# Fitting a helical minibinder to a Spo0A homolog

A binder for this site had to satisfy two kinds of chemistry at once: exposed aromatic and aliphatic side chains that offered nonpolar packing, and a neighboring stretch of arginines, glutamates and serines that called for polar partners. The target was a stage 0 sporulation protein A homolog from Lachnospiraceae, possibly just one domain of it, and the binder was an 80-residue helical protein. None of these binders was made or assayed, so every structure and effect on binding is a prediction.

Target sequence: MVNIAICDDDRKAGQAIKSVTEICCRKVKGLYGLKVFEKSSQLLYEVEEGGRFDILILDIELPRTDGMALAEKVKSFLPDVIVIFVTAYEKYVYESFKVGPYRFVPKTQMDSMLPSALEGALRLAAEQEGRFYVVENRKILEKIPVKSIAYIWHQGKYAYIEKTDGGSIKVRKSLKQVFAELPAEDFVWVDRGYIAGLLHIERIAGNEVILTNGIRLSVSQDRLADLKGQVRAYWMERG

Starting binder: NSSSSSSLSERERRKKERHQDFQMQKLQALFKKAEGNEELQKKIAKLALETQKAFDEGKDIEEVFEESMKKIEALKKELQ

Predicted complex (target, then binder):
């Protein structure tokens, strides 16, 4: 569930931002929460009381507190919060950069720029929530970053999750079960014996997949063309 | 089929978004390195907004990206 806070002391502007946000959220499958705050003190109070937000849409000019100071304070409680500044004045872009916002949106261009900014923020928020894989065995319960998984293989009753740092975690699951639990867009079957993280594939040469850590995984001749196609598609999307 | 069309359009939006994210990250990093040089920091922030607008105006994604990278490199030279 992605939670969004809007803070703007102008009721009309706040409702316009809300309307655009609702349209963007309805295009994304999943649950979202949306709260509109007319006062910075109300937003800050809710965050201090344990309220959690993934996306923060702020007007820079708020009474008694500029939106930049508010964003910094909220980030101290919510370090992963995605900040979008919306303002009537482009002159504030310099000051806003000190906060490190995800996007800056002039109110005069809100209809064209805010939907794009929100689509990106919603995707990033969803990726932040789906970025960990939970592993549990008799000795350990651990959240591991999905990006840290280089490849996965199977021996006996166990799947072995090999991390980029050289760490290995075994789970009593089939490779098929593990693959079903991972983000499908980030992993590929090399063959029946191996799953590789697409991020970590450096090249395919002959009948081998070569990972960035130097590991080589054999690929059957029948699999090779399809695997090359999947890897090529992934690389084209990442630029 | 309409789903095939949607896939290509979605790929283009994803490509634009990744380029925007990369450019913003580069400019944020450069902004931090330029601490103490207010004039340079203002140029960096202005470039970030201009680049964001260019991407959103439907200009060619690769041309916007290449043009922005050239401007970033020029700003890096001013930092030295």
């Amino acid at each position: 569930m992605v939670n969004i806070a809007i803070c703007d002391d102008d009721r009309k502007a706040g409702q316009a931002i809300k309307s655009v946000t609702e349209i963007c959220c309805r295009k994304v499958k999943g649950l979202y929460g949306l709260k509109v705050f007319e006062k910075s003190s109300q937003l800050l109070y809710e965050v201090e009381e344990g309220g959690r937000f993934d996306i923060l849409i702020l007007d820079i000019e708020l009474p008694r507190t500029d939106g930049m100071a508010l964003a910094e304070k909220v980030k101290s409680f919510l370090p992963d919060v995605i900040v979008i500044f919306v303002t009537a004045y482009e002159k504030y872009v310099y000051e806003s950069f000190k906060v490190g916002p995800y996007r800056f949106v002039p109110k005069t261009q809100m209809d064209s720029m805010l939907p794009s900014a929100l689509e990106g923020a919603l995707r990033l928020a969803a990726e932040q929530e789906g970025r960990f894989y939970v592993v549990e065995n008799r000795k350990i319960l651990e959240k591991i970053p999905v990006k840290s998984i280089a490849y996965i293989w199977h021996q006996g009753k166990y799947a072995y999750i090999e991390k980029t740092d050289g760490g290995s975690i075994k789970v009593r699951k089939s490779l098929k079960q593990v693959f079903a639990e991972l983000p499908a867009e980030d992993f590929v079957w090399v063959d029946r014996g191996y799953i590789a993280g697409l991020l970590h594939i450096e090249r395919i040469a002959g009948n081998e997949v070569i990972l960035t850590n130097g590991i080589r995984l054999s690929v059957s001749q029948d699999r090779l063309a399809d695997l090359k196609g999947q890897v090529r598609a992934y690389w084209m999307e990442r630029g | 089929n309409s789903s095939s069309s949607s896939s290509l359009s979605e790929r283009e939006r994803r490509k634009k978004e990744r380029h925007q994210d990369f450019q913003m990250q580069k400019l944020q990093a450069l902004f931090k390195k330029a601490e103490g040089n207010e004039e340079l920091q203002k140029k960096i922030a202005k470039l970030a907004l201009e680049t964001q607008k260019a991407f959103d105006e439907g200009k060619d994604i690769e041309e916007v990206f290449e043009e922005s990278m050239k401007k970033i490199e020029a700003l890096k030279k001013e930092l030295q």

In the starting model, binder helix 1 ran past the target's R123, Y102 and R103 toward F97. Helix 2 lay across the target's Y94, V93 and F104 and reached M113. Residues numbered above 80 always belong to the target, and lower numbers to the binder unless stated otherwise. Each design was made from, and compared with, the best design so far.

## Helix 1, from R123 to F97

The first design, R14Y/Q20Y/Q28W, underperformed the start in silico. Y14 replaced an arginine that sat close to the like-charged R123, and Y20, formerly a marginal glutamine, hydrogen-bonded to the backbone of Y102. W28 stayed against F97 but traded the glutamine's hydrogen bond to the P101 backbone for one to the K98 backbone. The binder shifted, and D21 lost its hydrogen bond to Y102 and its salt bridge to R103 as E17 left R123 to take them over. The added aromatic packing apparently did not pay for that rearrangement.

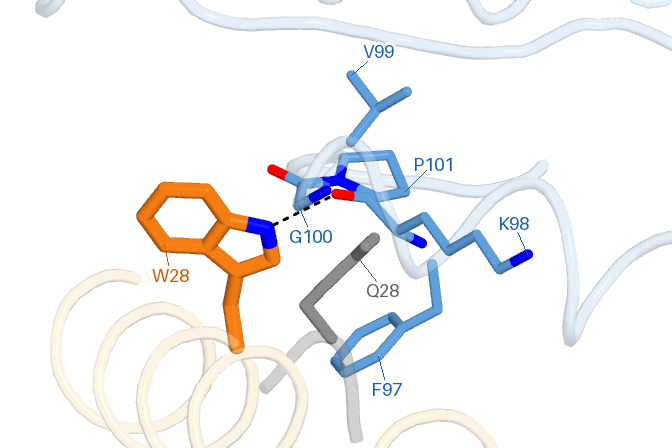
Q28W beside target F97, K98 and P101, with the old side chain in gray, the new one in orange and target residues in blue. Throughout, dashed lines are the polar contacts of just the one model drawn; a bond that most other predictions lack is treated as absent in the text.

E17T/Q28V/A45F was also predicted to weaken binding. T17 still lay against G120 but could not form the glutamate's salt bridge with R123, and V28 had no side-chain group to bond to the P101 backbone. On helix 2, F45 touched V93, Y94 and F97, just as the alanine had. The binder moved again and D21 lost its hydrogen bond to Y102, so the loss of polar contacts was a plausible cause.

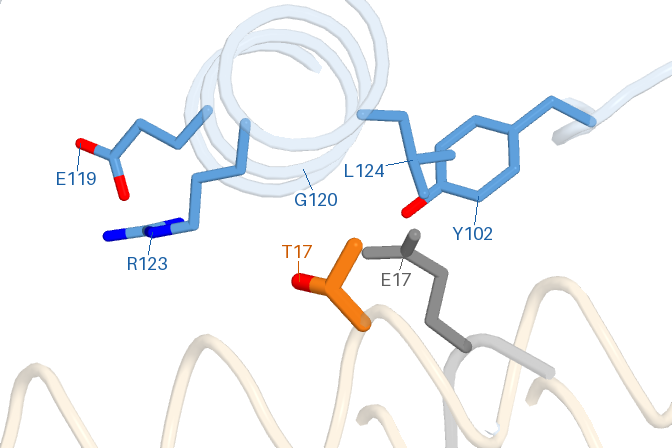
E17T near target G120, R123 and L124.

## Around the Y94 and F97 rings

The calculation strongly disfavored K16R/K42R/A45Q. It produced no reliable bound arrangement, leaving only the old contacts to reason from. K16 had merely grazed S116, while K42 had rested on Y94. A45Q put a longer, polar side chain among V93, Y94 and F97, where an amide might have struggled to find hydrogen-bond partners.

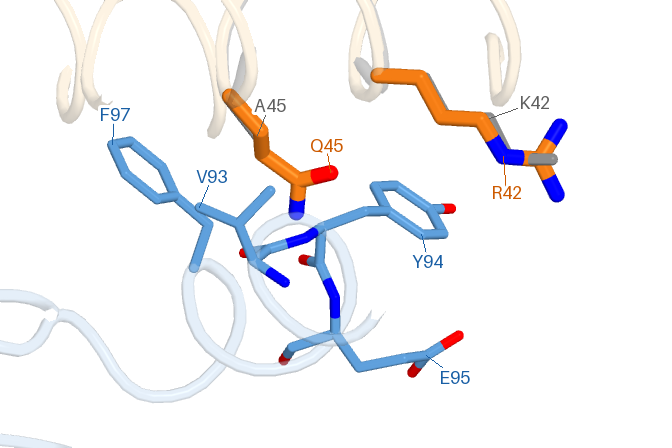
A45Q and K42R, overlaid on the earlier design's pose, with target V93, Y94 and F97.

Q20K/K42H/A45Y underperformed by a wide margin, and its placement on the target was likewise uncertain. K20 would have brought a positive charge near R103, H42 replaced the flexible chain that had lain on Y94, and Y45 needed much more room than a methyl group. Any of these could have contributed.

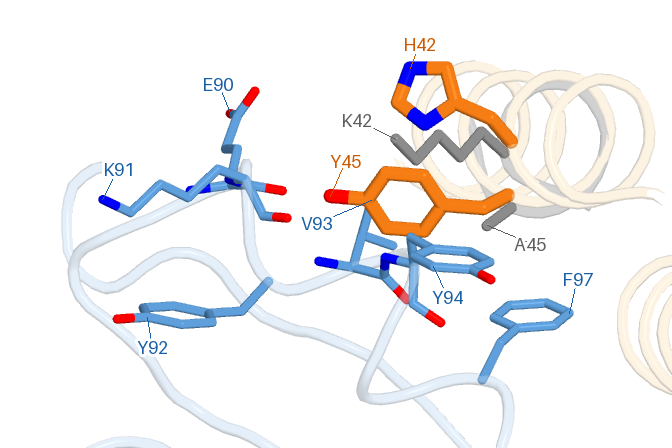
A45Y and K42H, superimposed on the earlier pose, beside target V93, Y94 and F97.

For F31I/A45I/K53H, the prediction was much weaker binding, with no dependable model of the complex. The mutations removed the ring that had spanned Y94, F97 and K98, put a branched side chain at position 45, and replaced the lysine that had paired with E90. A mostly neutral histidine would be a poor substitute in that salt bridge.

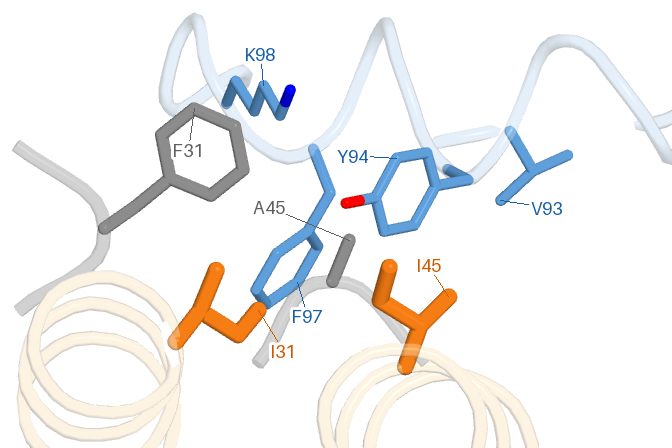
A45I and F31I with target V93, Y94, F97 and K98.

R11Y/D21I/Q28Y was heavily disfavored by the calculation and could not be placed with confidence. R11 had made no lasting contact, so the other mutations were the likelier causes. Isoleucine could not reproduce the polar bonds from D21 to Y102 and R103, and tyrosine replaced the Q28 amide that had reached the P101 backbone.

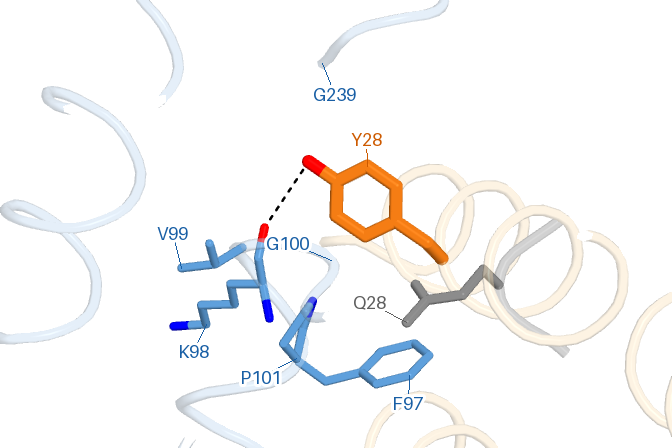
Q28Y near target F97, G100 and P101.

E17D/R18E/A45L fell far short of the start in silico, again without a trustworthy pose. D17 shortened the acid that had reached R123. R18 had packed on E237 and bonded to its backbone, so R18E put a negative charge beside another.

Every replacement of A45 had now appeared in a losing design, which suggested that a small residue suited this spot. However, none had been tried alone, and phenylalanine had still allowed a bound model, so bulk was unlikely to be the whole explanation.

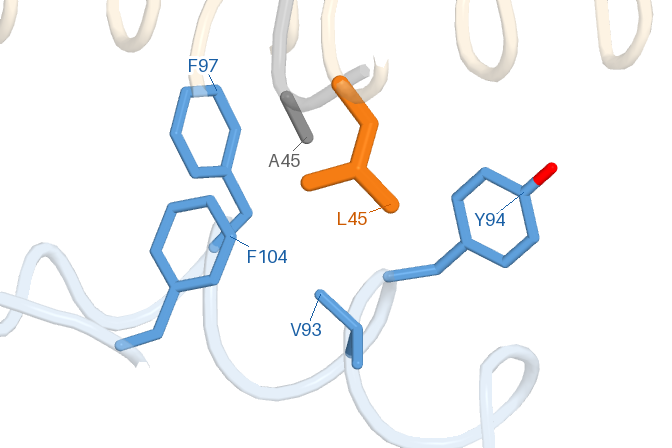
A45L among target V93, Y94, F97 and F104.

L27Y/E38F/L49I was predicted to bind more weakly than the start. Y27 only brushed F97, on which the leucine had packed, and F38 lay on Y94 as the glutamate had. I49 kept V93 and F104 but no longer reached E90. The binder shifted and A45 came away from Y94, suggesting that the new shapes fitted this surface less closely.

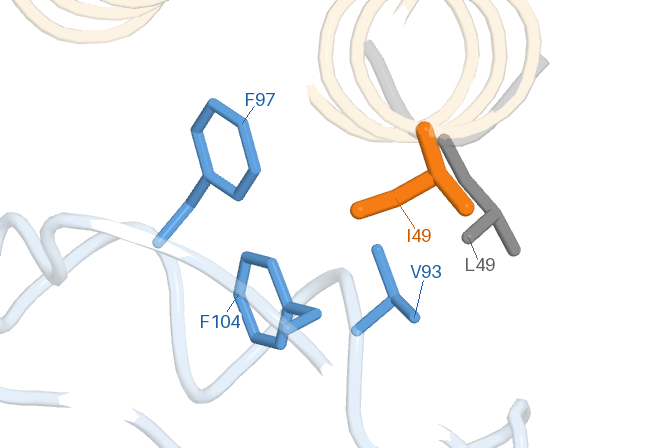
L49I with target V93, F97 and F104, the old binder overlaid on the new pose.

The calculation disfavored Q20V/F31E/K42M. V20 packed on R103 and M42 took the lysine's place on Y94, but E31 kept only the F97 and K98 side of the phenylalanine's footprint. E38 and Q41 also left Y94. Although K46 moved onto that ring and new contacts formed elsewhere, the thinner coverage of Y94 may have mattered more.

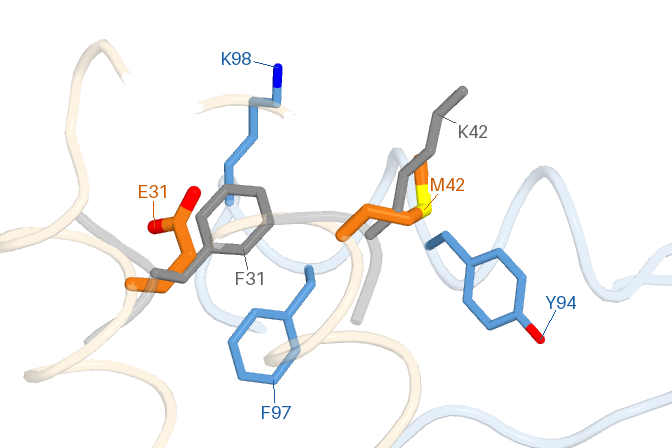
F31E and K42M against target Y94, F97 and K98.

## The polar stretch around R103 and S116

E17M/Q20I/Q52N was predicted to weaken binding sharply, and no convincing complex emerged. M17 gave up the salt bridge with R123, and I20 offered R103 no polar partner. Q52 had packed on R103 and M113 while hydrogen-bonding to the F104 backbone, a reach that asparagine, one methylene shorter, might not have managed.

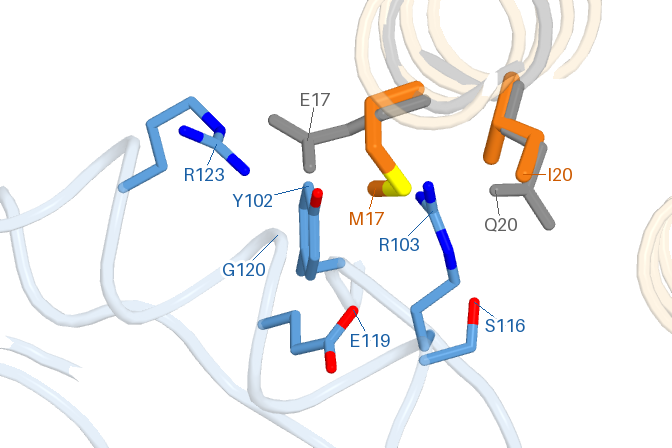
E17M and Q20I, laid onto the earlier pose, near target R103, G120 and R123.

R14Y/D21R/D56N underperformed severely in silico. The binder shifted, leaving Y14 in only glancing contact with R123, E127 and G239. R21 lost the aspartate's hold on Y102 and R103, and E17 again abandoned R123 to fill in. N56 kept its contacts with M113 and S116 and added a hydrogen bond to the S112 backbone. Reversing the charge that faced R103 was the most plausible source of trouble.

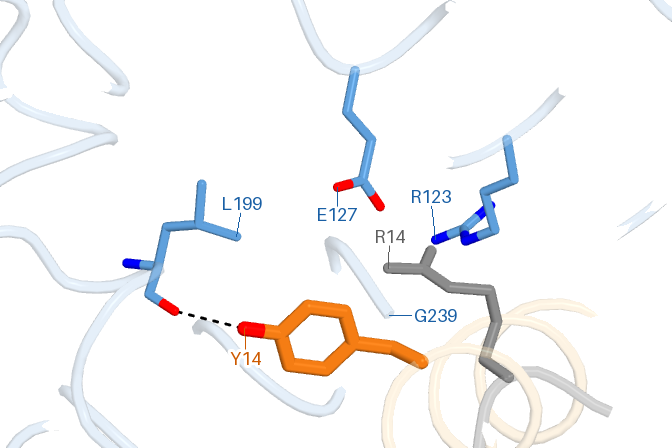
R14Y near target R123, E127 and G239.

S5F/E38V/D56N outperformed the start in silico and became the best design so far. The contacts did not explain why. F5, in the N-terminal loop, had no persistent partner, V38 packed on Y94 as the glutamate had, and N56 stayed on M113 but lost the hydrogen bond to S116. Since D56N had also appeared in the preceding design, it was evidently tolerable but not sufficient for a gain in every setting.

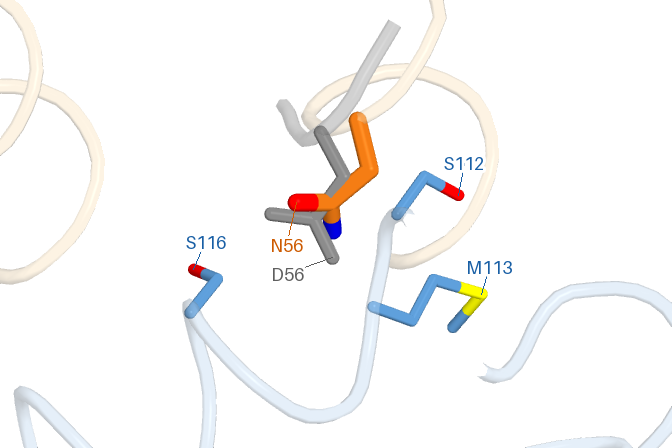
D56N beside target S112, M113 and S116.

Added to that design, E17L/Q20D/Q25N was predicted to strengthen binding and was carried forward. L17 gave up the salt bridge with R123 but lay across S116, E119 and G120, where the glycine left room for a nonpolar side chain. D20 turned simple packing on R103 into a salt bridge, a charge pairing that the earlier tyrosine, lysine, valine and isoleucine could not offer. N25 stayed out of the interface. Elsewhere N56 regained its bond to S116, while L27 left F97 and Q52 lost its bond to the F104 backbone. The new salt bridge was an attractive explanation, although it was never tested alone.

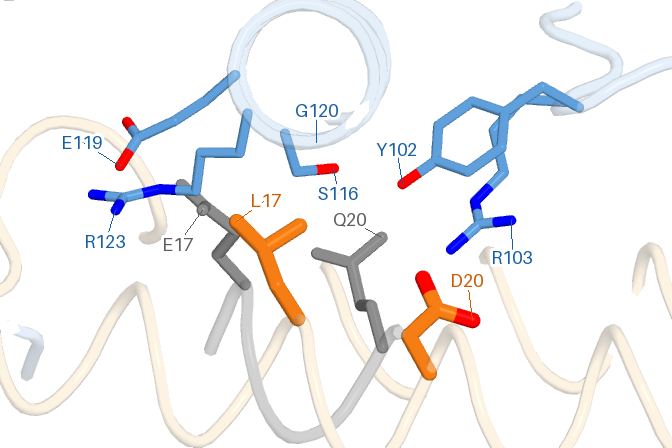
E17L and Q20D with target R103, S116, E119 and G120.

K16F/M24Q/V38D was favored by the calculation over that design and became the best design so far. F16 packed on S116, where the lysine had held no steady contact, and Q24 settled against R103, which the methionine had only skimmed. D38 replaced the valine's packing on Y94 with a hydrogen bond, a good match for a tyrosine hydroxyl. Q52 recovered its bond to the F104 backbone, and the backbone of binder S6 bonded to the target's K27. The gain may have been spread across these changes.

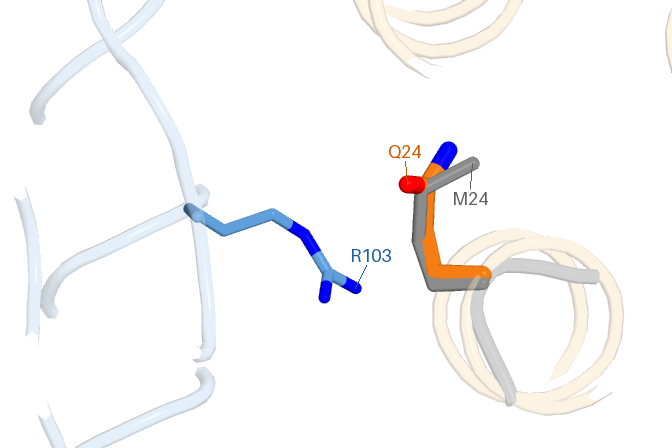
M24Q beside target R103, with the old binder superimposed on the new pose.

## Helices 1 and 3, the outer positions

R11K/E63V/I72V left predicted binding essentially unchanged and was not kept. None of these positions, on helices 1 and 3, held a steady contact with the target before or after mutation, which fitted the neutral result.

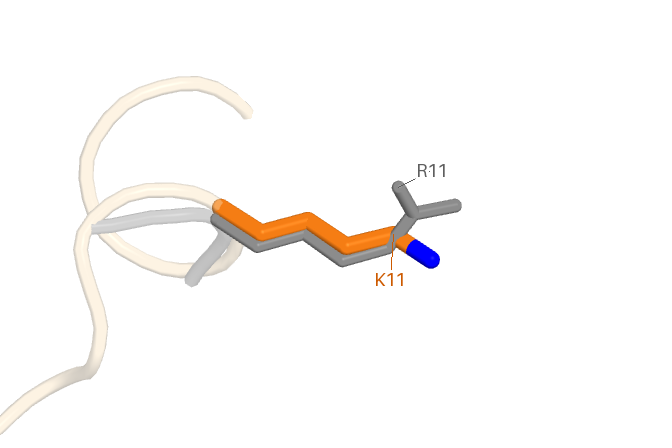
R11K, with no target residue near enough to be drawn.

## What this target wants from a binder

The best design overall carried S5F/K16F/E17L/Q20D/M24Q/Q25N/E38D/D56N. It far outperformed the start in silico, and its interface was modelled with confidence. In that model F5 had come to rest on P115, S116 and E119.

Final binder: NSSSFSSLSERERRKFLRHDDFQQNKLQALFKKAEGNDELQKKIAKLALETQKAFNEGKDIEEVFEESMKKIEALKKELQ

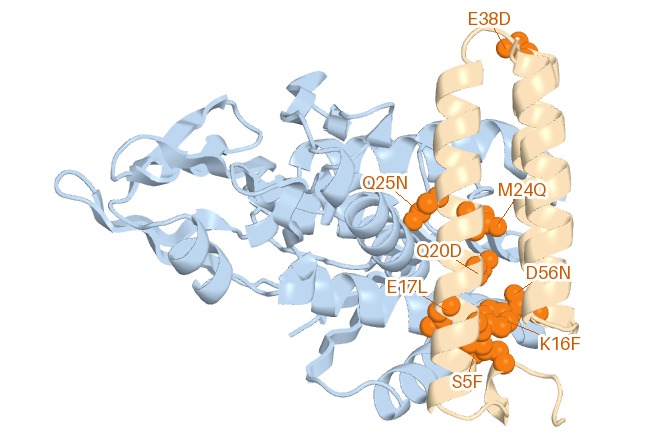
The whole final complex, with the target in pale blue, the binder in pale orange and side chains that differ from the start as orange spheres.

Because mutations always came in groups, each preference is an inference. Around the target's Y94 and F97, the predictions favored an aromatic F31, small alanines at 45 and 48, and a hydrogen-bonding D38 at the edge, with L49 covering V93 and F104. They favored acids at 20 and 21 facing R103, glutamines at 28 and 52 to reach the target's backbone, and K53 opposite E90. Along the target helix bearing S116 and G120, they favored nonpolar F5, F16 and L17, together with a polar N56.

The changes to avoid, on this evidence, were those found in disfavored designs: removing or reversing the charge of D21, replacing Q28 or F31, enlarging A45, shortening Q52, and placing an acid at position 18 beside E237.